The target was a STAS/SEC14 domain-containing protein from an unclassified Winogradskyella.

Target sequence: MTDSLHLYFCDITIFKNYFIVVMKEGTDITVGHSDVLFDISKTYFGGKQFVYISNRINSYSVNPNVYKKINEIENLAGFAVVSYGFKTSGNVKIEQLYFDKPIEVFDNINDAKEWAKSVVKNLT

Starting nanobody, numbered sequentially like the target: QVQLQESGGGLVQPGGSLRLSCAASGTTTSLLFLGWYRQAPGKERELVASIFRYDRTNYAESVEGRFTISRDNVKNTLYLQMNSLKPEDTAMYYCRDYTTNSWGQGTQVTVSS

Here is the predicted structure of the unmutated complex.
């Protein structure tokens, strides 16, 4: 773990090749929030390949334009969703409409972390 | 909750320099995640520079090499040193704390011959 950030809309844990984002309960995520996430990714990874792990502990909504903005991050190597409960896979297929990068769904954070390391390793 | 107050704006000629300050008050925690934004008339508010834990910094391309963000944790003050100012830098400048999403009221910078 390189750093831990506590922001007004999310908590972020940063590792060497990925970061884990936990959005706060009830948040409406817009392009303004994704601009902050882009700033953080540039600050901590620069141009190095990294994976975005969405740890969906809380309920929140995302404006679809956010996924388009995140997809524009050149060094984003993949997007992992960690979803809990019985509705794991259905919602991610909608997100896939906006990404041309690898996207996967997991039911636990450890599998997502291992996938993230594998994705970055395969690109270098 | 954090209260932020900017100062140091003013009128300056092209090529000149200004140093903006943002004084923080009402906080019981360190100010770890801070930024400067600006808004020109008719434009959207944009990120100018940010500073994170261990003084990790990021700059908008339009200001890189000319502006320097820094802070003094003893004085609870965020700074923006602005050198080689251009008319395009004319804007209201705001400081922001990302932890609380607190904003200052702004300080005007005008670059005019």

All structures and binding outcomes described here were computed, not measured.

## Trial 1: F33Y

Phe33, in the binder's CDR1, packed against target Leu5 and Leu7. When F33Y was applied, predicted binding remained about the same, and the starting design stayed as the reference. Tyr33 kept both contacts and added a hydrogen bond to the target's Ser4 backbone, perhaps only repaying the cost of desolvating its hydroxyl.

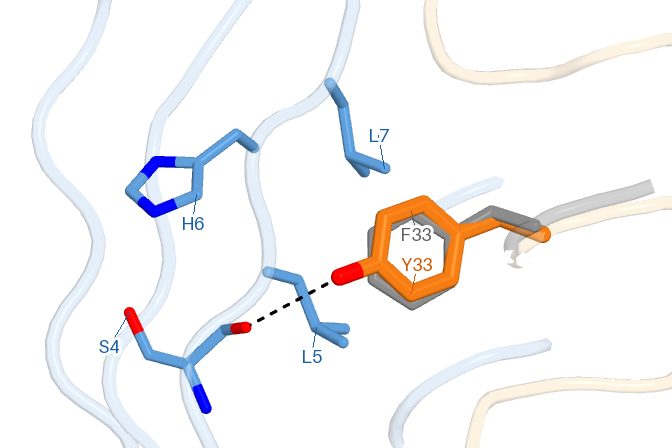
F33Y beside target Ser4, Leu5, His6 and Leu7, with the old side chain gray, the new one orange and target residues blue. Throughout, dashed lines are the polar contacts of just the one model drawn; the description keeps to bonds found in a majority of the models.

## Trial 2: F52K+Y59R+Y98F

In CDR2, Phe52 lay against target Leu5, Asp39, Ile40, Thr43 and Tyr44, while Tyr59 grazed target Lys42. In CDR3, Tyr98 packed on target Val36 and formed a backbone-to-backbone hydrogen bond with target Tyr8. Following these mutations, the binder was predicted to bind far more weakly. No reliable pose emerged. Lysine may suit the largely nonpolar site around position 52 poorly, although its effect was not isolated.

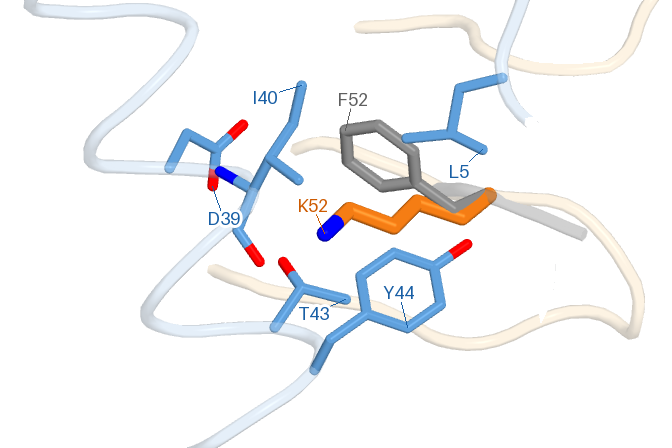
F52K overlaid on the reference pose, with target Leu5, Asp39, Ile40, Thr43 and Tyr44.

## Trial 3: F33K+T99D

Phe33 covered target Leu5 and Leu7, and Thr99 in CDR3 hydrogen-bonded to the backbone of target His6 and Tyr8. Relative to the reference, modelled binding deteriorated sharply. The complex could not be placed confidently. Either new charge might have been costly to bury against the target's strand.

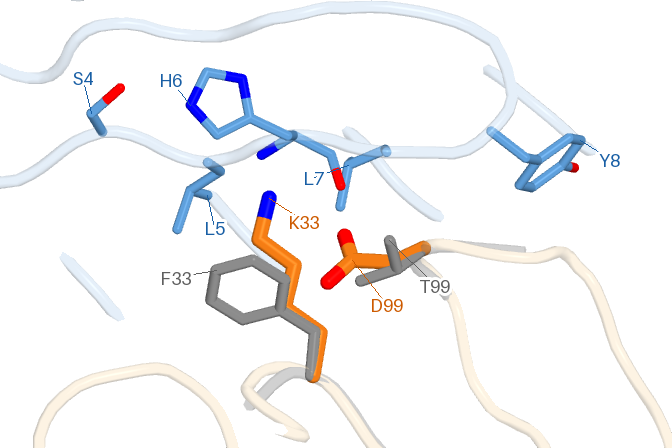
F33K+T99D overlaid on the reference pose, with target Ser4 through Tyr8.

## Trial 4: Y98W

Tyr98 rested on target Val36 while its backbone paired with target Tyr8. When Y98W was applied, predicted binding weakened greatly. No dependable pose was found, but the larger indole may not fit beside the target helix without displacing that backbone pairing.

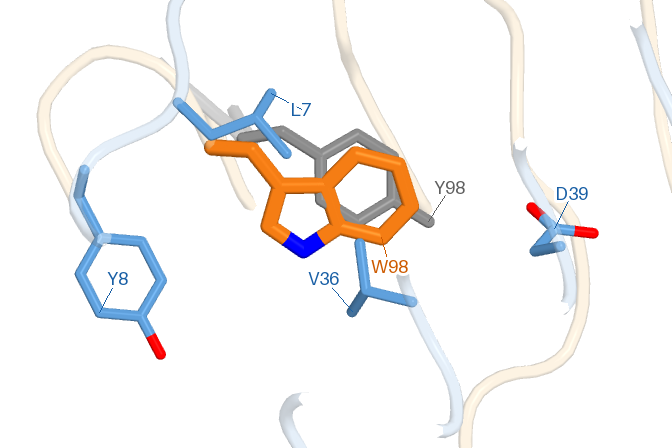
Y98W with target Leu7, Tyr8, Val36 and Asp39.

## Trial 5: F33N+Y98W+N101I

Phe33 contacted target Leu5 and Leu7, Tyr98 contacted target Tyr8 and Val36, and Asn101 in CDR3 packed on target Tyr8. Following these mutations, the binder was expected to bind much more weakly. Its placement was uncertain. Y98W had caused a large loss alone, so little could be inferred about the other two mutations.

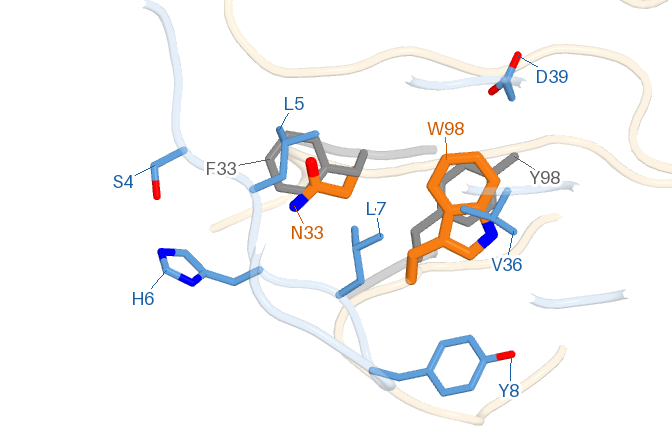
Y98W and F33N with target Ser4 through Tyr8, Val36 and Asp39.

## Trial 6: N101R

Asn101 sat against Tyr8, a loop residue of the target. Relative to the reference, computed binding deteriorated severely. Without a trustworthy pose the cause remained open, though a long, charged side chain near the binder's Arg96 could have disturbed CDR3.

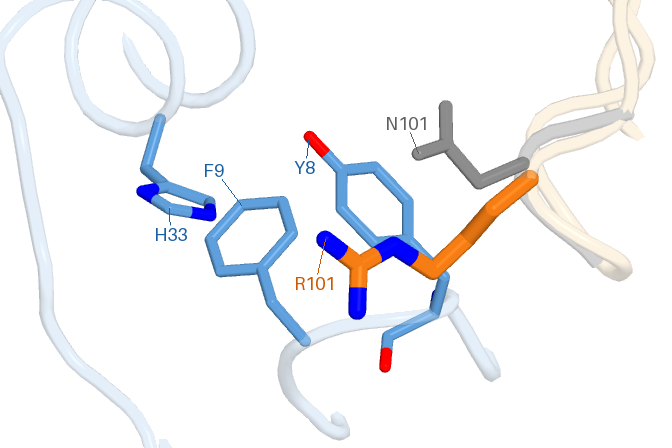
N101R overlaid on the reference pose, with target Tyr8, Phe9 and His33.

## Trial 7: T99N+N101R

Thr99 bonded to the target backbone at His6 and Tyr8, and Asn101 touched the same tyrosine. When both were mutated, predicted binding weakened greatly. Again no convincing pose was obtained. Asn99 did not offset Arg101, and its own effect remained unknown.

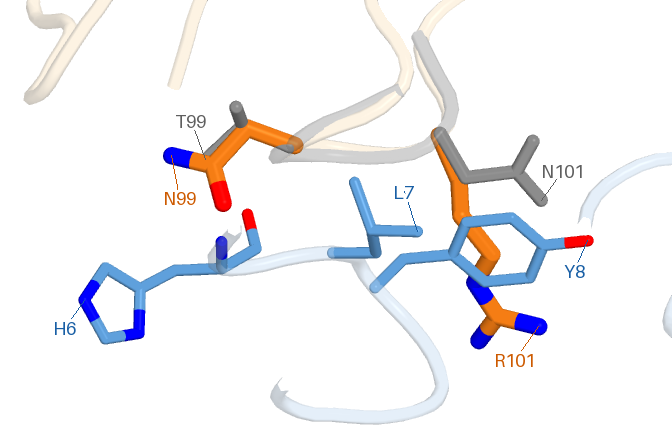
T99N+N101R overlaid on the reference pose, with target His6, Leu7 and Tyr8.

## Trial 8: R96K

Arg96, in CDR3, hydrogen-bonded to target Tyr8. Following R96K, the binder was predicted to bind far more weakly. The model gave no reliable arrangement. Since the charge was conserved, the reach or hydrogen-bonding geometry of the guanidinium group probably mattered.

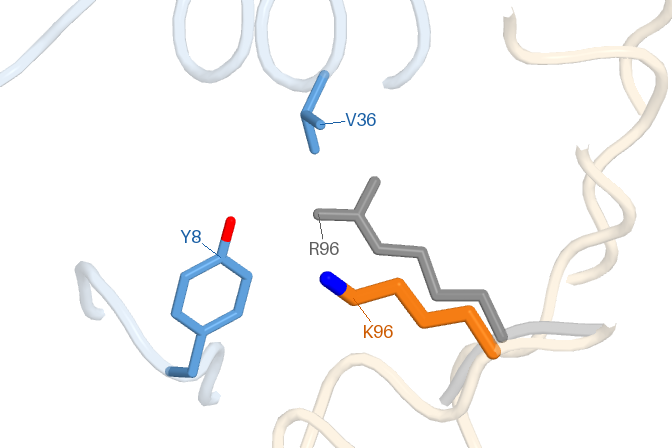
R96K with target Tyr8 and Val36.

## Trial 9: F52Y

Phe52 bridged target Leu5, on a strand, and the helical target residues Asp39, Ile40, Thr43 and Tyr44. Relative to the reference, modelled binding improved greatly, and this variant became the new reference. Tyr52 preserved the packing and hydrogen-bonded to Asp39. Tyrosine apparently suited both parts of the site, offering a ring to the nonpolar surface and a hydroxyl to the carboxylate.

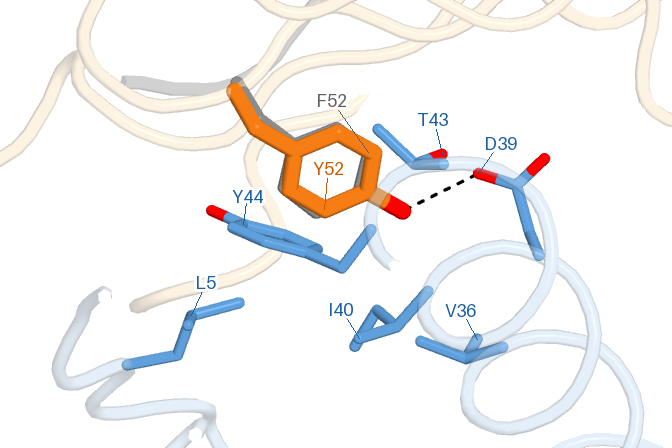
F52Y with target Leu5, Val36, Asp39, Ile40, Thr43 and Tyr44.

## Trial 10: S30E+F33G

Ser30, in CDR1, had no persistent target contact, whereas Phe33 packed on target Leu5 and Leu7. When S30E+F33G was applied, predicted binding strengthened, and both mutations joined Tyr52 in the reference. Neither new residue touched the target consistently, so the contacts did not explain the gain. The ring at position 33 was evidently dispensable in this background.

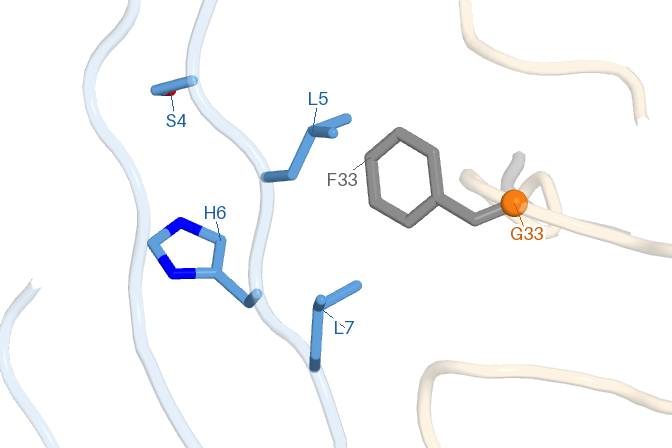
F33G with target Ser4, Leu5, His6 and Leu7.

## Trial 11: R53Y+T99I+T100L

Arg53, in CDR2, formed a salt bridge with target Asp3 and a hydrogen bond to the target's Ser4 backbone. Thr99 bonded to the target backbone at His6 and Tyr8, which Thr100 only brushed. Following these mutations, the binder was expected to bind much more weakly. No pose was well supported. Losing the arginine's charge or the Thr99 hydroxyl could have contributed, but the effects were inseparable.

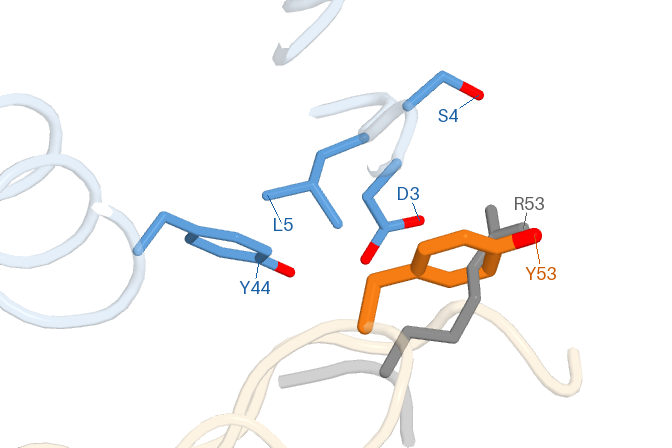
R53Y overlaid on the reference pose, with target Asp3, Ser4, Leu5 and Tyr44.

## Trial 12: N101S

Asn101 still packed against target Tyr8. Relative to the reference, computed binding deteriorated sharply. Ser101 kept that contact and Arg96 gained packing on the same residue, but Thr99 lost its hydrogen bond to the target's His6 backbone. Asparagine may therefore have helped hold CDR3 in position along the strand.

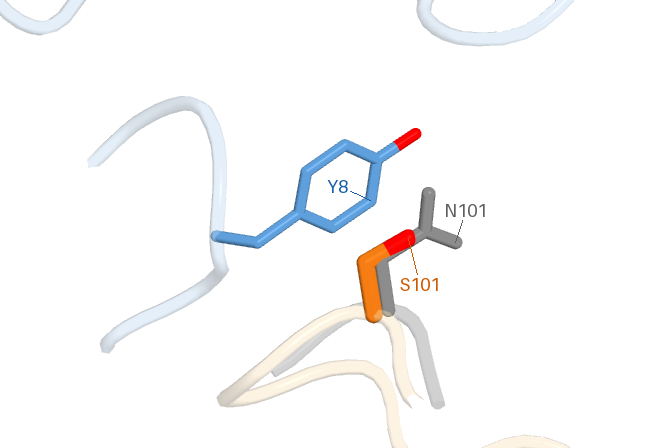
N101S with target Tyr8.

## Trial 13: S50T+Y52T+Y98S

Ser50 and Tyr52, both in CDR2, hydrogen-bonded to target Asp39. Tyr52 also covered the adjoining nonpolar patch, and Tyr98 contacted target Val36 and Tyr8. When all three were mutated, predicted binding weakened greatly. The binder had no confident placement. Replacing two aromatic rings with small side chains probably removed much of the packing, although no mutation could be singled out.

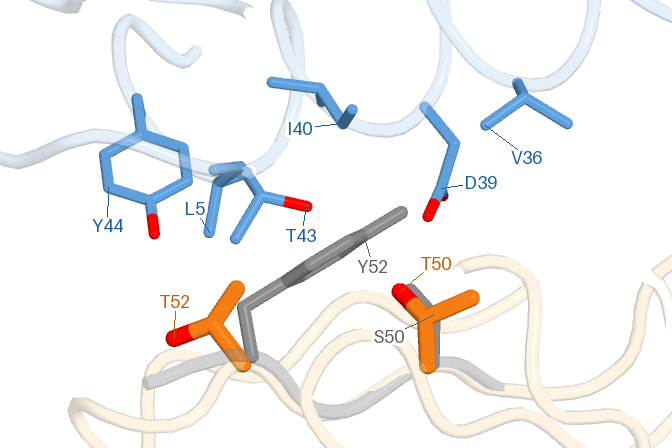
Y52T and S50T overlaid on the reference pose, with target Leu5, Val36, Asp39, Ile40, Thr43 and Tyr44.

## Trial 14: L32S+Y54H+T57D

Leu32 in CDR1 packed on target Leu5. In CDR2, Tyr54 packed on target Asp3 and Thr57 grazed target Thr43. Following these mutations, the binder was predicted to bind more strongly, and all three entered the reference. Ser32 touched target Leu5 and His6 and hydrogen-bonded to the His6 backbone, while His54 hydrogen-bonded to Asp3. Asp57 remained peripheral, and Arg53 gained packing on Leu5. The new bonds along the target's strand plausibly helped, though no mutation was tested alone.

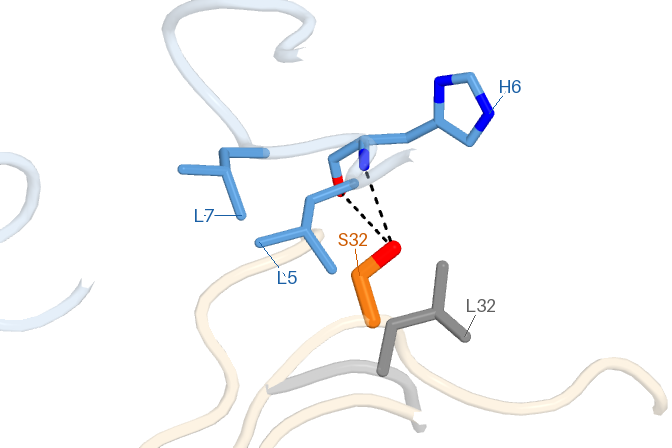
L32S with target Leu5, His6 and Leu7.

## Trial 15: N101F

Asn101 had target Tyr8 as its only partner. Relative to the reference, modelled binding deteriorated. Phe101 reached target Tyr8, Phe9, His33 and Val36, but the hydrogen bonds from His54 to target Asp3 and from Arg96 to target Tyr8 disappeared. The ring may have shifted the binder, costing more in polar contacts than it gained in packing.

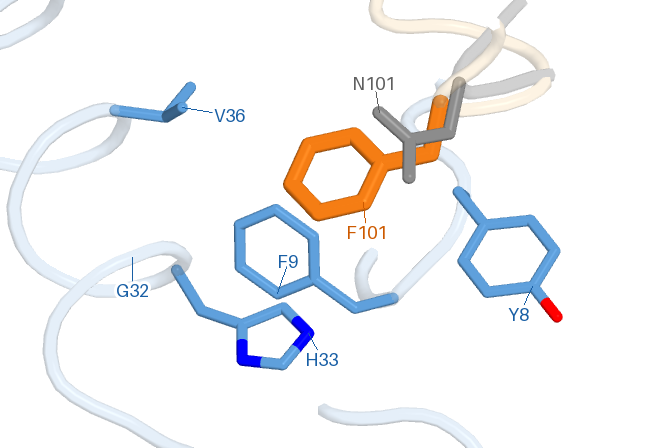
N101F with target Tyr8, Phe9, Gly32, His33 and Val36.

## Trial 16: Y52F+R53E

Tyr52 filled the site between strand and helix and hydrogen-bonded to target Asp39. Arg53 packed on target Asp3 and Leu5 and bonded to the Ser4 backbone. When Y52F+R53E was applied, predicted binding weakened. Phe52 kept the packing but lost the hydrogen bond, reversing trial 9. Glu53 retained its packing and made a backbone hydrogen bond to target Tyr44, but lost the Ser4 bond and placed a negative charge near Asp3. Both mutations may have contributed.

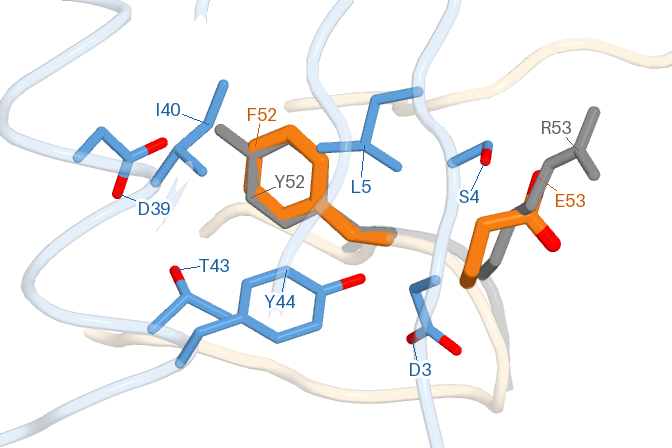
Y52F+R53E with target Asp3, Ser4, Leu5, Asp39, Ile40, Thr43 and Tyr44.

## The final design and the target's preferences

The best design came from trial 14 and carried S30E+L32S+F33G+F52Y+Y54H+T57D. It had a confidently modelled interface and was predicted to bind far more strongly than the starting nanobody.

Final sequence: QVQLQESGGGLVQPGGSLRLSCAASGTTTELSGLGWYRQAPGKERELVASIYRHDRDNYAESVEGRFTISRDNVKNTLYLQMNSLKPEDTAMYYCRDYTTNSWGQGTQVTVSS

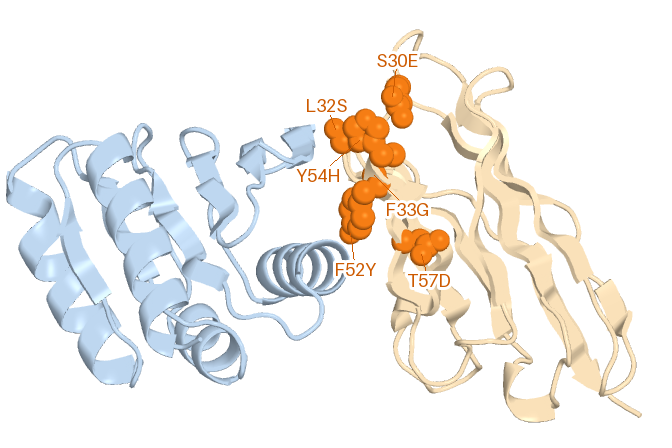
The final complex, with the target pale blue, the binder pale orange and side chains differing from the start as orange spheres.

The predictions favored a binder that gripped both the target's N-terminal strand and its neighboring helix. The clearest gain came from tyrosine at position 52, packed between the two and joining Ser50 and Asn58 in hydrogen bonding to target Asp39. Along the strand, the favored design used polar side chains: Ser32 and Thr99 for the target's His6 backbone, Arg53 for its Ser4 backbone and His54 for Asp3. Position 33 needed no large side chain.

Around target Tyr8, the predictions favored the original CDR3, with arginine at 96, tyrosine at 98 and asparagine at 101. They argued against lysine at 96, tryptophan at 98, and arginine, serine or phenylalanine at 101. Less certainly, since these were tested only in combination, they disfavored small or charged residues at 52 and replacement of Arg53 or Thr99. Extra packing was not favored when it came at the expense of existing hydrogen bonds.